Q: What surface of the target does this binder cover?

A: A helical face of the bacterial protein FlgN, where arginines surround hydrophobic side chains. The binder is a nanobody, and numbering is sequential along each chain.

Target: MNKQDSSLWRDLISNLREQRRHVHALISLSREQTHVLAEADVERLAEITRQQAEHLDEIDVLEHQRKEIIRRVGESMGLRAQPPTLSDCAQIAPEQVSRTLKWLQRELVQEVRQLQMLNERNRTLVNHAAETVNMWLALVVNAAYNQMGYHPQAAAETAVILNAEV

Starting binder: QVQLAETGGGLVQPGGARTLSCAASESISSLDSMGWYRQAPGKPRELVAEIYNNGDTLYGDSLKGRFTISRDNAANTVNLQMNNLAPEDTALYYCNAFILTDEELGEYWGQGTQVTVSS

This is the structural model for those sequences.
Amino acid sequence: MNKQDSSLWRDLISNLREQRRHVHALISLSREQTHVLAEADVERLAEITRQQAEHLDEIDVLEHQRKEIIRRVGESMGLRAQPPTLSDCAQIAPEQVSRTLKWLQRELVQEVRQLQMLNERNRTLVNHAAETVNMWLALVVNAAYNQMGYHPQAAAETAVILNAEV
Amino acid sequence: QVQLAETGGGLVQPGGARTLSCAASESISSLDSMGWYRQAPGKPRELVAEIYNNGDTLYGDSLKGRFTISRDNAANTVNLQMNNLAPEDTALYYCNAFILTDEELGEYWGQGTQVTVSS
């Protein structure tokens, strides 16, 4: 393995390991988010959301770098695929590197799936909480407006902020 | 080639504590990281804890703060302190290590040590 190729393989492995660290941090934040949603701790929820955004920003940078490393591997090793994939790189890598890349790929896929499941659960909790608040708000507003003789047109819509679209 | 040897497994009562040790054939300060994974029957292997050469740690999400990873440079071991053990912690615990140098790239695994928490 020549020195330039060894450096590319090291950078690729290091990139995937760093992505895993951010995914694990996101998993931990998403588990805390489940508890915070149950307690309605709005201030802690905002902090968790900010930290999640920071980790996602870092993953985006790392993903861009990973694609560039894979492109350089493809050029250095004569791969014709455009764009080359991580699997393409693993197939041509030295045996030890290939095993490590395949293991990291499998672990990362499993960990991302776990994160997706946690985020789906949290999204469901947020939607349920929003529906409950909307029902309560409609009851309270309707009671107040009936005493004053007014009709609330879209008062329940103010709770829609908790209904995250992204 | 890095060789890893786990010790400290065995039978534990619920609520008990245990320390696992992993000895490395090379200086642990020269490894990029060392860590612990576990595999219960019928389940995929999962991360328990990892400690990096800069001192940063990473923990698996199911541990609820009950486990602590640390280095013992004098003993050349990485230790996993496990507290408040429960039957769901029953698993084969594996030590692993990473080397990330220009000359050597890879991961190495021990043979594993069984921890059994009786119900």
């Amino acid at each position: 393995m020549n020195k330039q190729d060894s450096s590319l393989w090291r950078d690729l492995i290091s990139n995937l390991r760093e992505q895993r660290r951010h995914v694990h941090a996101l998993i931990s934040l998403s588990r805390e988010q489940t508890h915070v949603l149950a307690e309605a701790d709005v201030e802690r929820l905002a902090e968790i959301t900010r930290q999640q955004a920071e980790h996602l920003d870092e993953i985006d940078v790392l993903e861009h770098q990973r694609k560039e490393i894979i492109r350089r591997v493809g050029e250095s090793m004569g791969l014709r695929a455009q764009p080359p994939t991580l699997s393409d790189c693993a197939q041509i890598a030295p045996e030890q590197v290939s095993r490590t890349l395949k293991w990291l790929q499998r672990e990362l896929v499993q960990e991302v799936r776990q994160l997706q499941m946690l985020n789906e659960r949290n999204r469901t909790l947020v939607n349920h909480a929003a529906e409950t608040v909307n029902m309560w708000l409609a009851l309270v507003v309707n009671a107040a407006y009936n005493q004053m003789g007014y009709h609330p047109q879209a008062a329940a819509e103010t709770a829609v902020i908790l209904n995250a679209e992204v | 080639q890095v060789q890893l040897a786990e010790t400290g497994g065995g039978l534990v009562q619920p609520g008990g504590a245990r320390t696992l040790s992993c000895a490395a054939s090379e200086s642990i300060s020269s490894l990029d990281s060392m860590g612990w994974y576990r595999q219960a029957p019928g389940k995929p292997r999962e991360l328990v804890a990892e400690i990096y050469n800069n001192g940063d740690t990473l923990y698996g999400d199911s541990l609820k703060g009950r486990f602590t990873i640390s280095r013992d440079n004098a003993a050349n071991t990485v230790n996993l302190q496990m507290n408040n053990l429960a039957p769901e912690d029953t698993a084969l615990y594996y030590c692993n290590a990473f080397i990330l140098t220009d000359e050597e790239l890879g991961e190495y695994w021990g043979q594993g040590t069984q921890v059994t928490v009786s119900s």

The target's R10, R17, R20, R21 and R31 offer positive charge, while W9, I13, I27 and W103 offer nonpolar surface. All structures and binding effects here are a model's predictions, presumably reasonable but not measured.

Q: How would the binder edits E50D and F98L change the interaction?

A: They likely wouldn't, so neither is kept. The shorter D50 loses the salt bridge to target R17. In CDR3, L98 still touches R17 but trades target W103 for I13. Losses and gains may cancel.

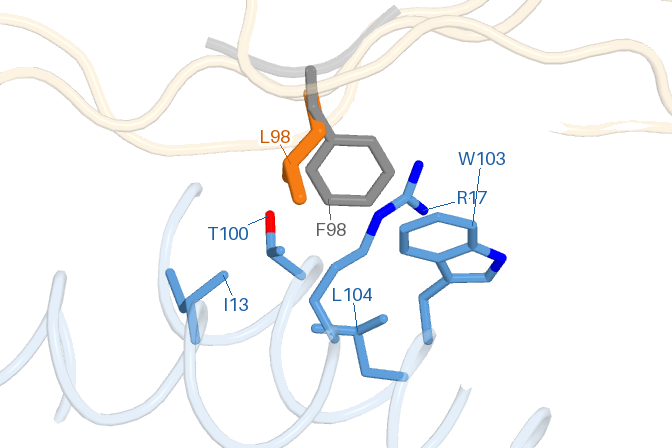
F98L near target I13, R17 and W103, with the old side chain gray, the new one orange and target residues blue. In every panel, a dashed line is a polar contact in that particular model; only those that persist from model to model count as bonds in the text.

Q: Do E50S and L100M weaken binding?

A: Yes, severely, in the prediction. E50 pairs with target R17 and L100 rests against I13, but this candidate cannot be placed reliably, so the responsible edit is unclear.

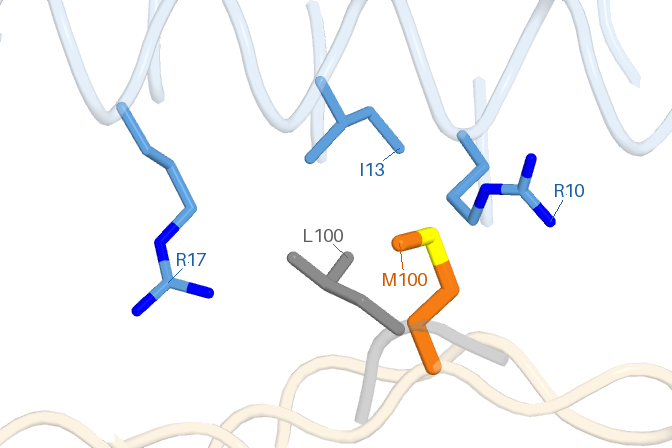
L100M laid onto the earlier pose, near target R10, I13 and R17.

Q: Does a candidate with D32L and L105S bind better or worse?

A: Far worse, by prediction, with no dependable binding mode. It gives up both CDR1's salt bridge to target R17 and a leucine lying against W9, R10 and V97. Either loss could matter.

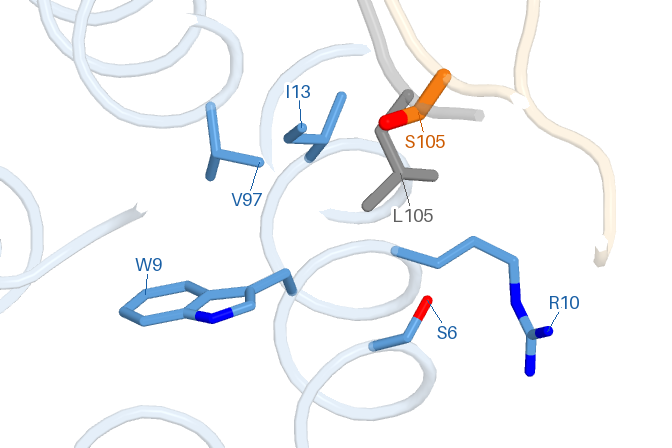
L105S laid onto the earlier pose, near target W9, R10 and V97.

Q: With L58F, is binding tightened or loosened?

A: Tightened, in the model, making this the best design so far. In CDR2, leucine touches target R21 and H24, whereas phenylalanine spans H24 and I27, probably covering the helix better. Binder E50 also gains a salt bridge to R20, and Y59 a backbone hydrogen bond to R31.

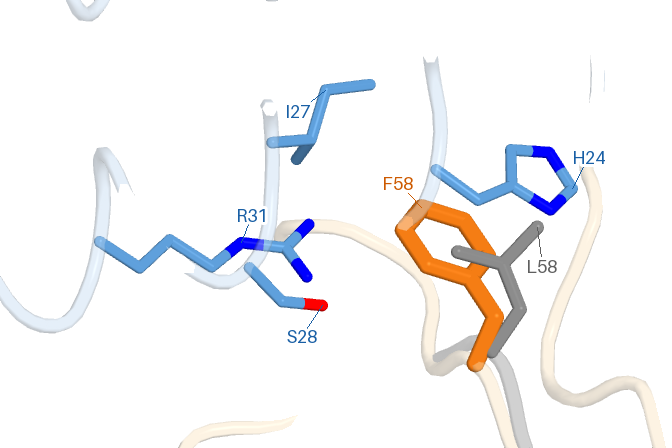
L58F near target H24 and I27, with the old binder laid onto the new pose.

Q: How would F58G and L105Q change that interaction?

A: They are predicted to weaken it greatly. Glycine abandons target H24 and I27. Q105 hydrogen-bonds to the backbone of S6 but leaves I13, and binder E50 loses its salt bridges. Less hydrophobic contact at both sites is a plausible cause.

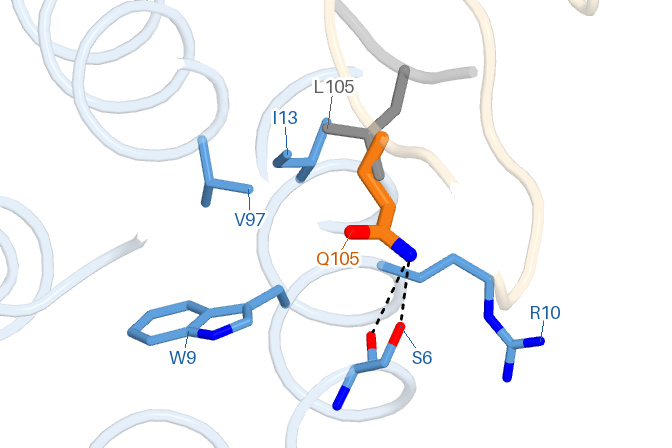
L105Q near target S6, W9, R10 and I13.

Q: Do S33G and F98L weaken binding?

A: No, they are predicted to strengthen it, and both carry forward. G33 loses serine's hydrogen bond to target R17. L98 keeps I13 and R17 but releases T100, W103 and L104, while binder E107 gains backbone hydrogen bonds to Q96 and T100. The smaller residue may let CDR3 settle differently, though neither edit is isolated.

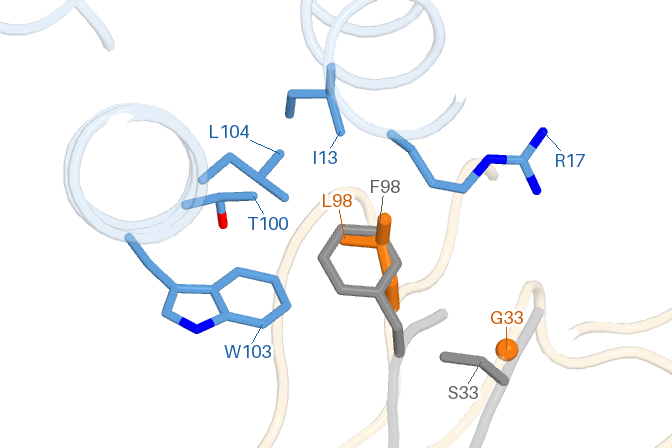
F98L and S33G, with target I13, R17 and W103.

Q: Is a candidate with L100E and L105T better or worse than the best design so far?

A: Worse; predicted binding drops. E100 gains a salt bridge to target R17 and a hydrogen bond to S14 but leaves R10 and I13, and T105 no longer reaches W9. The polar gains apparently fail to repay the lost packing.

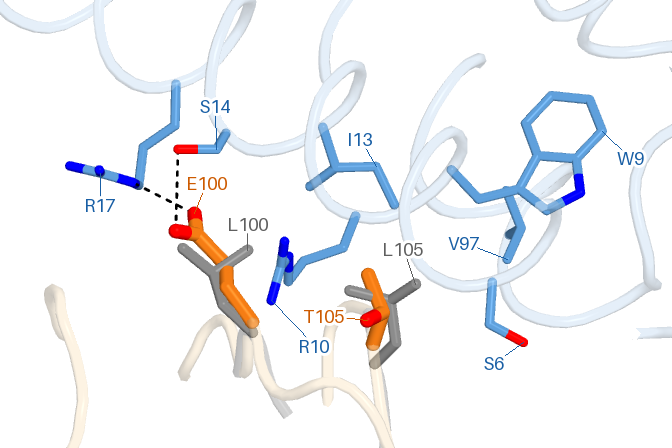
L100E and L105T near target W9, I13, S14 and R17.

Q: With L105Q alone, is binding tightened or loosened?

A: Loosened sharply, by the look of the prediction, which finds no convincing placement. L105 lies against target W9, I13 and R10, and a polar amide presumably suits that largely greasy patch poorly.

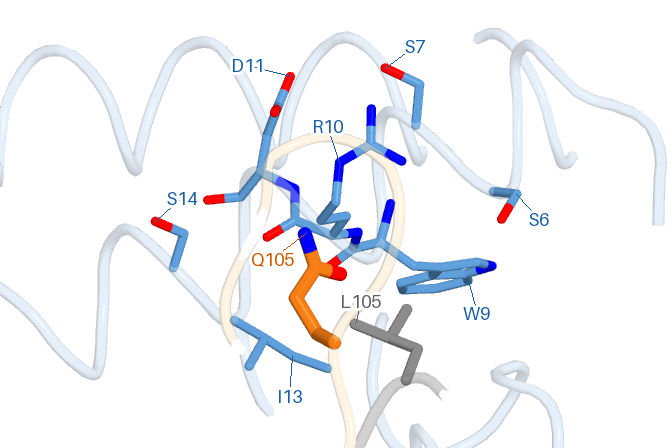
L105Q laid onto the earlier pose, near target W9, R10 and I13.

Q: How would G33S and E107Y change the interaction?

A: They are expected to strengthen it, and this becomes the best design so far. The restored S33 only grazes target R17. Y107 preserves the backbone bonds to Q96 and T100 and extends glutamate's packing on T100 and W103 to L104. Binder D56 also pairs with R21. The ring seems the likelier contributor, but the edits come together.

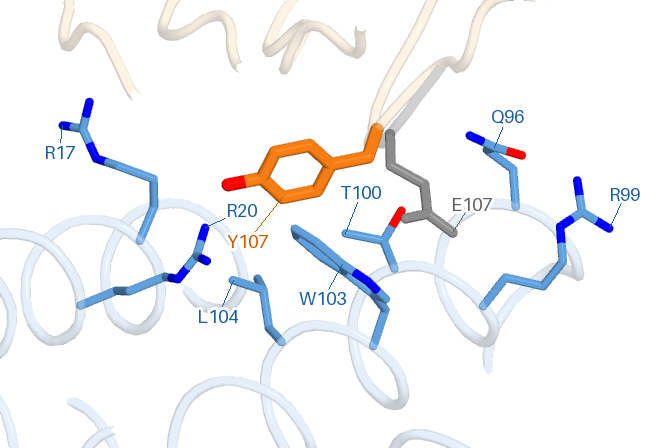
E107Y near target Q96, T100, W103 and L104.

Q: Does L98R weaken binding?

A: Yes, drastically, in the model, leaving no trustworthy complex. Leucine sits against target I13 and R17, so arginine would probably crowd a positive charge between a hydrophobic side chain and a like charge.

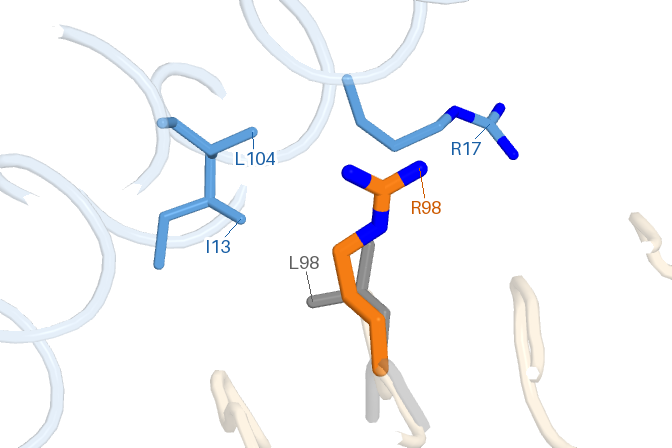
L98R laid onto the earlier pose, near target I13, R17 and L104.

Q: I'm deciding whether to order D102P. Does it bind better or worse?

A: Neither; predicted binding is about the same, so D102 stays. Its salt bridge to target R10 gives way to a proline that just brushes S6, suggesting the bridge adds little.

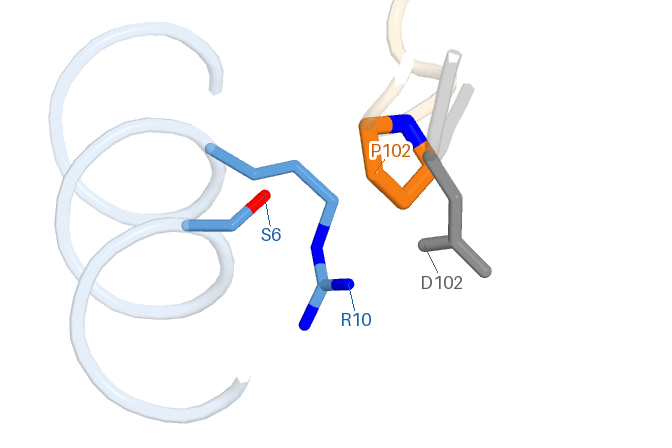
D102P near target S6 and R10.

Q: With F58I, is binding tightened or loosened?

A: Loosened, according to the prediction. Phenylalanine now covers target H24, I27 and R31, while isoleucine reaches only H24. The hydrogen bonds from binder Y52 to H24 and Y59 to R31 also vanish. Hydrophobicity without the ring's reach seems insufficient.

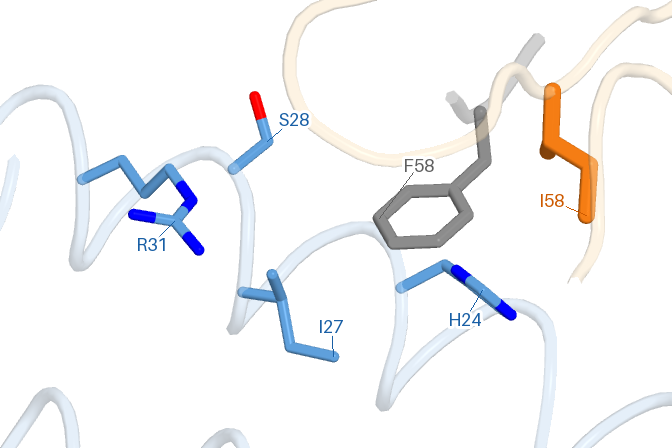
F58I near target H24, I27 and R31.

Q: How would D56Y change the interaction?

A: Predicted binding hardly moves, so D56 remains. This CDR2 position exchanges a salt bridge to target R21 for contact with A25 and a hydrogen bond to S28, apparently an even trade.

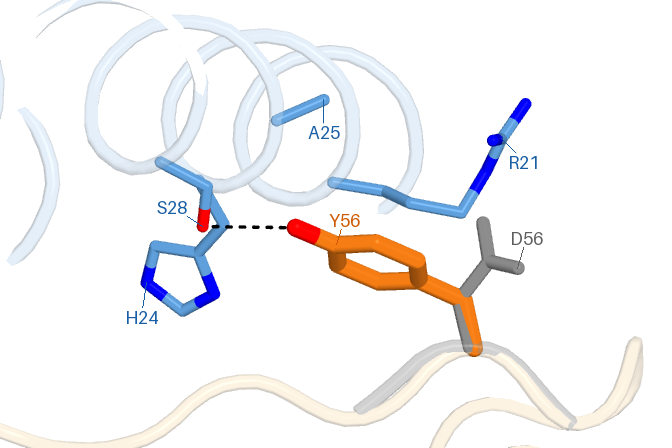
D56Y near target R21, A25 and S28.

Q: Do D32H and F58N weaken binding?

A: Yes, the predicted drop is large. H32 loses the pairing with target R17. N58 hydrogen-bonds to H24 but leaves I27 and R31, and the binder's salt bridges to R20 and R21 disappear. Both edits may contribute.

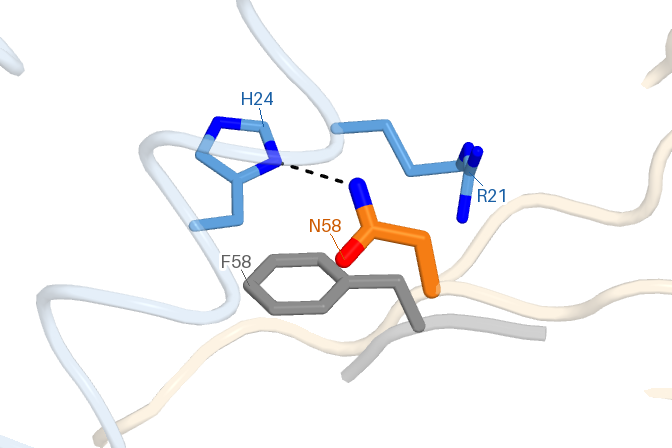
F58N near target R21 and H24, with the old binder laid onto the new pose.

Q: Does a candidate with D32L and Y59A bind better or worse?

A: Much worse, as modelled. L32 only skims target R17, where aspartate forms a salt bridge. A59 loses the backbone hydrogen bond to R31, perhaps because tyrosine helps position that backbone. Their separate costs are unknown.

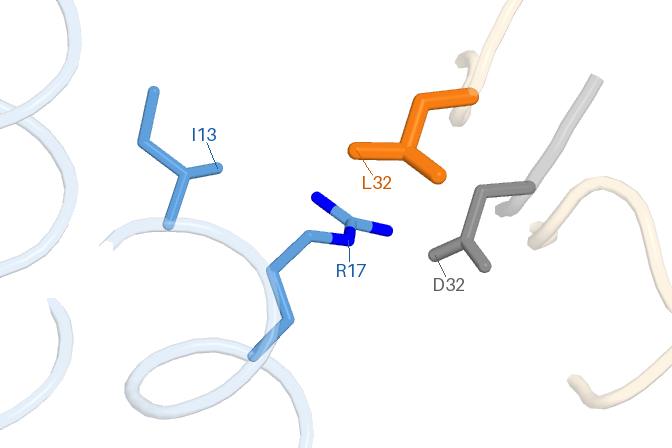
D32L near target I13 and R17.

Q: Which design is best overall?

A: The one carrying L58F, F98L and E107Y, predicted to bind far better than the start, with a confidently modelled interface.

Final binder: QVQLAETGGGLVQPGGARTLSCAASESISSLDSMGWYRQAPGKPRELVAEIYNNGDTFYGDSLKGRFTISRDNAANTVNLQMNNLAPEDTALYYCNALILTDEELGYYWGQGTQVTVSS

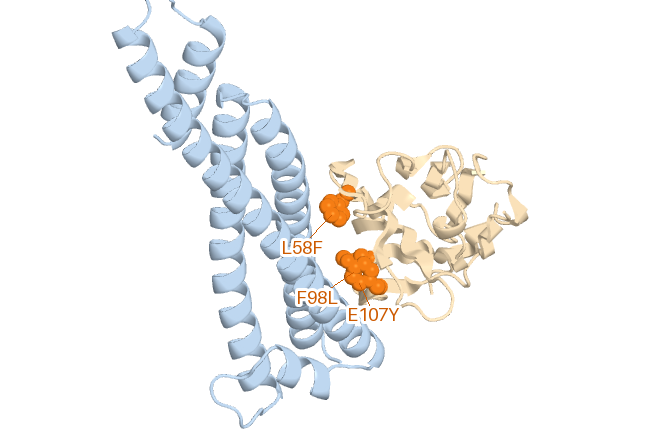
The final complex, with the target pale blue, the binder pale orange and side chains that differ from the start as orange spheres.

Q: What does this target want from a binder?

A: The predictions favor hydrophobic packing supported by acidic side chains. The clearest preferences are binder F58, an aromatic ring across target H24, I27 and R31, and L105, a leucine against W9 and I13. Evidence from paired edits also favors leucines at 98 and 100 by I13, and tyrosine at 107 along W103 and L104. Binder D32, E50 and D61 meet target R17, R20 and R31, although their individual worth is unresolved. Positions 56 and 102 each tolerate losing their charge.

The predictions argue against shrinking 58, making 105 polar or putting arginine at 98. They also caution against replacing D32, since every candidate that does so fares far worse, though always alongside another edit.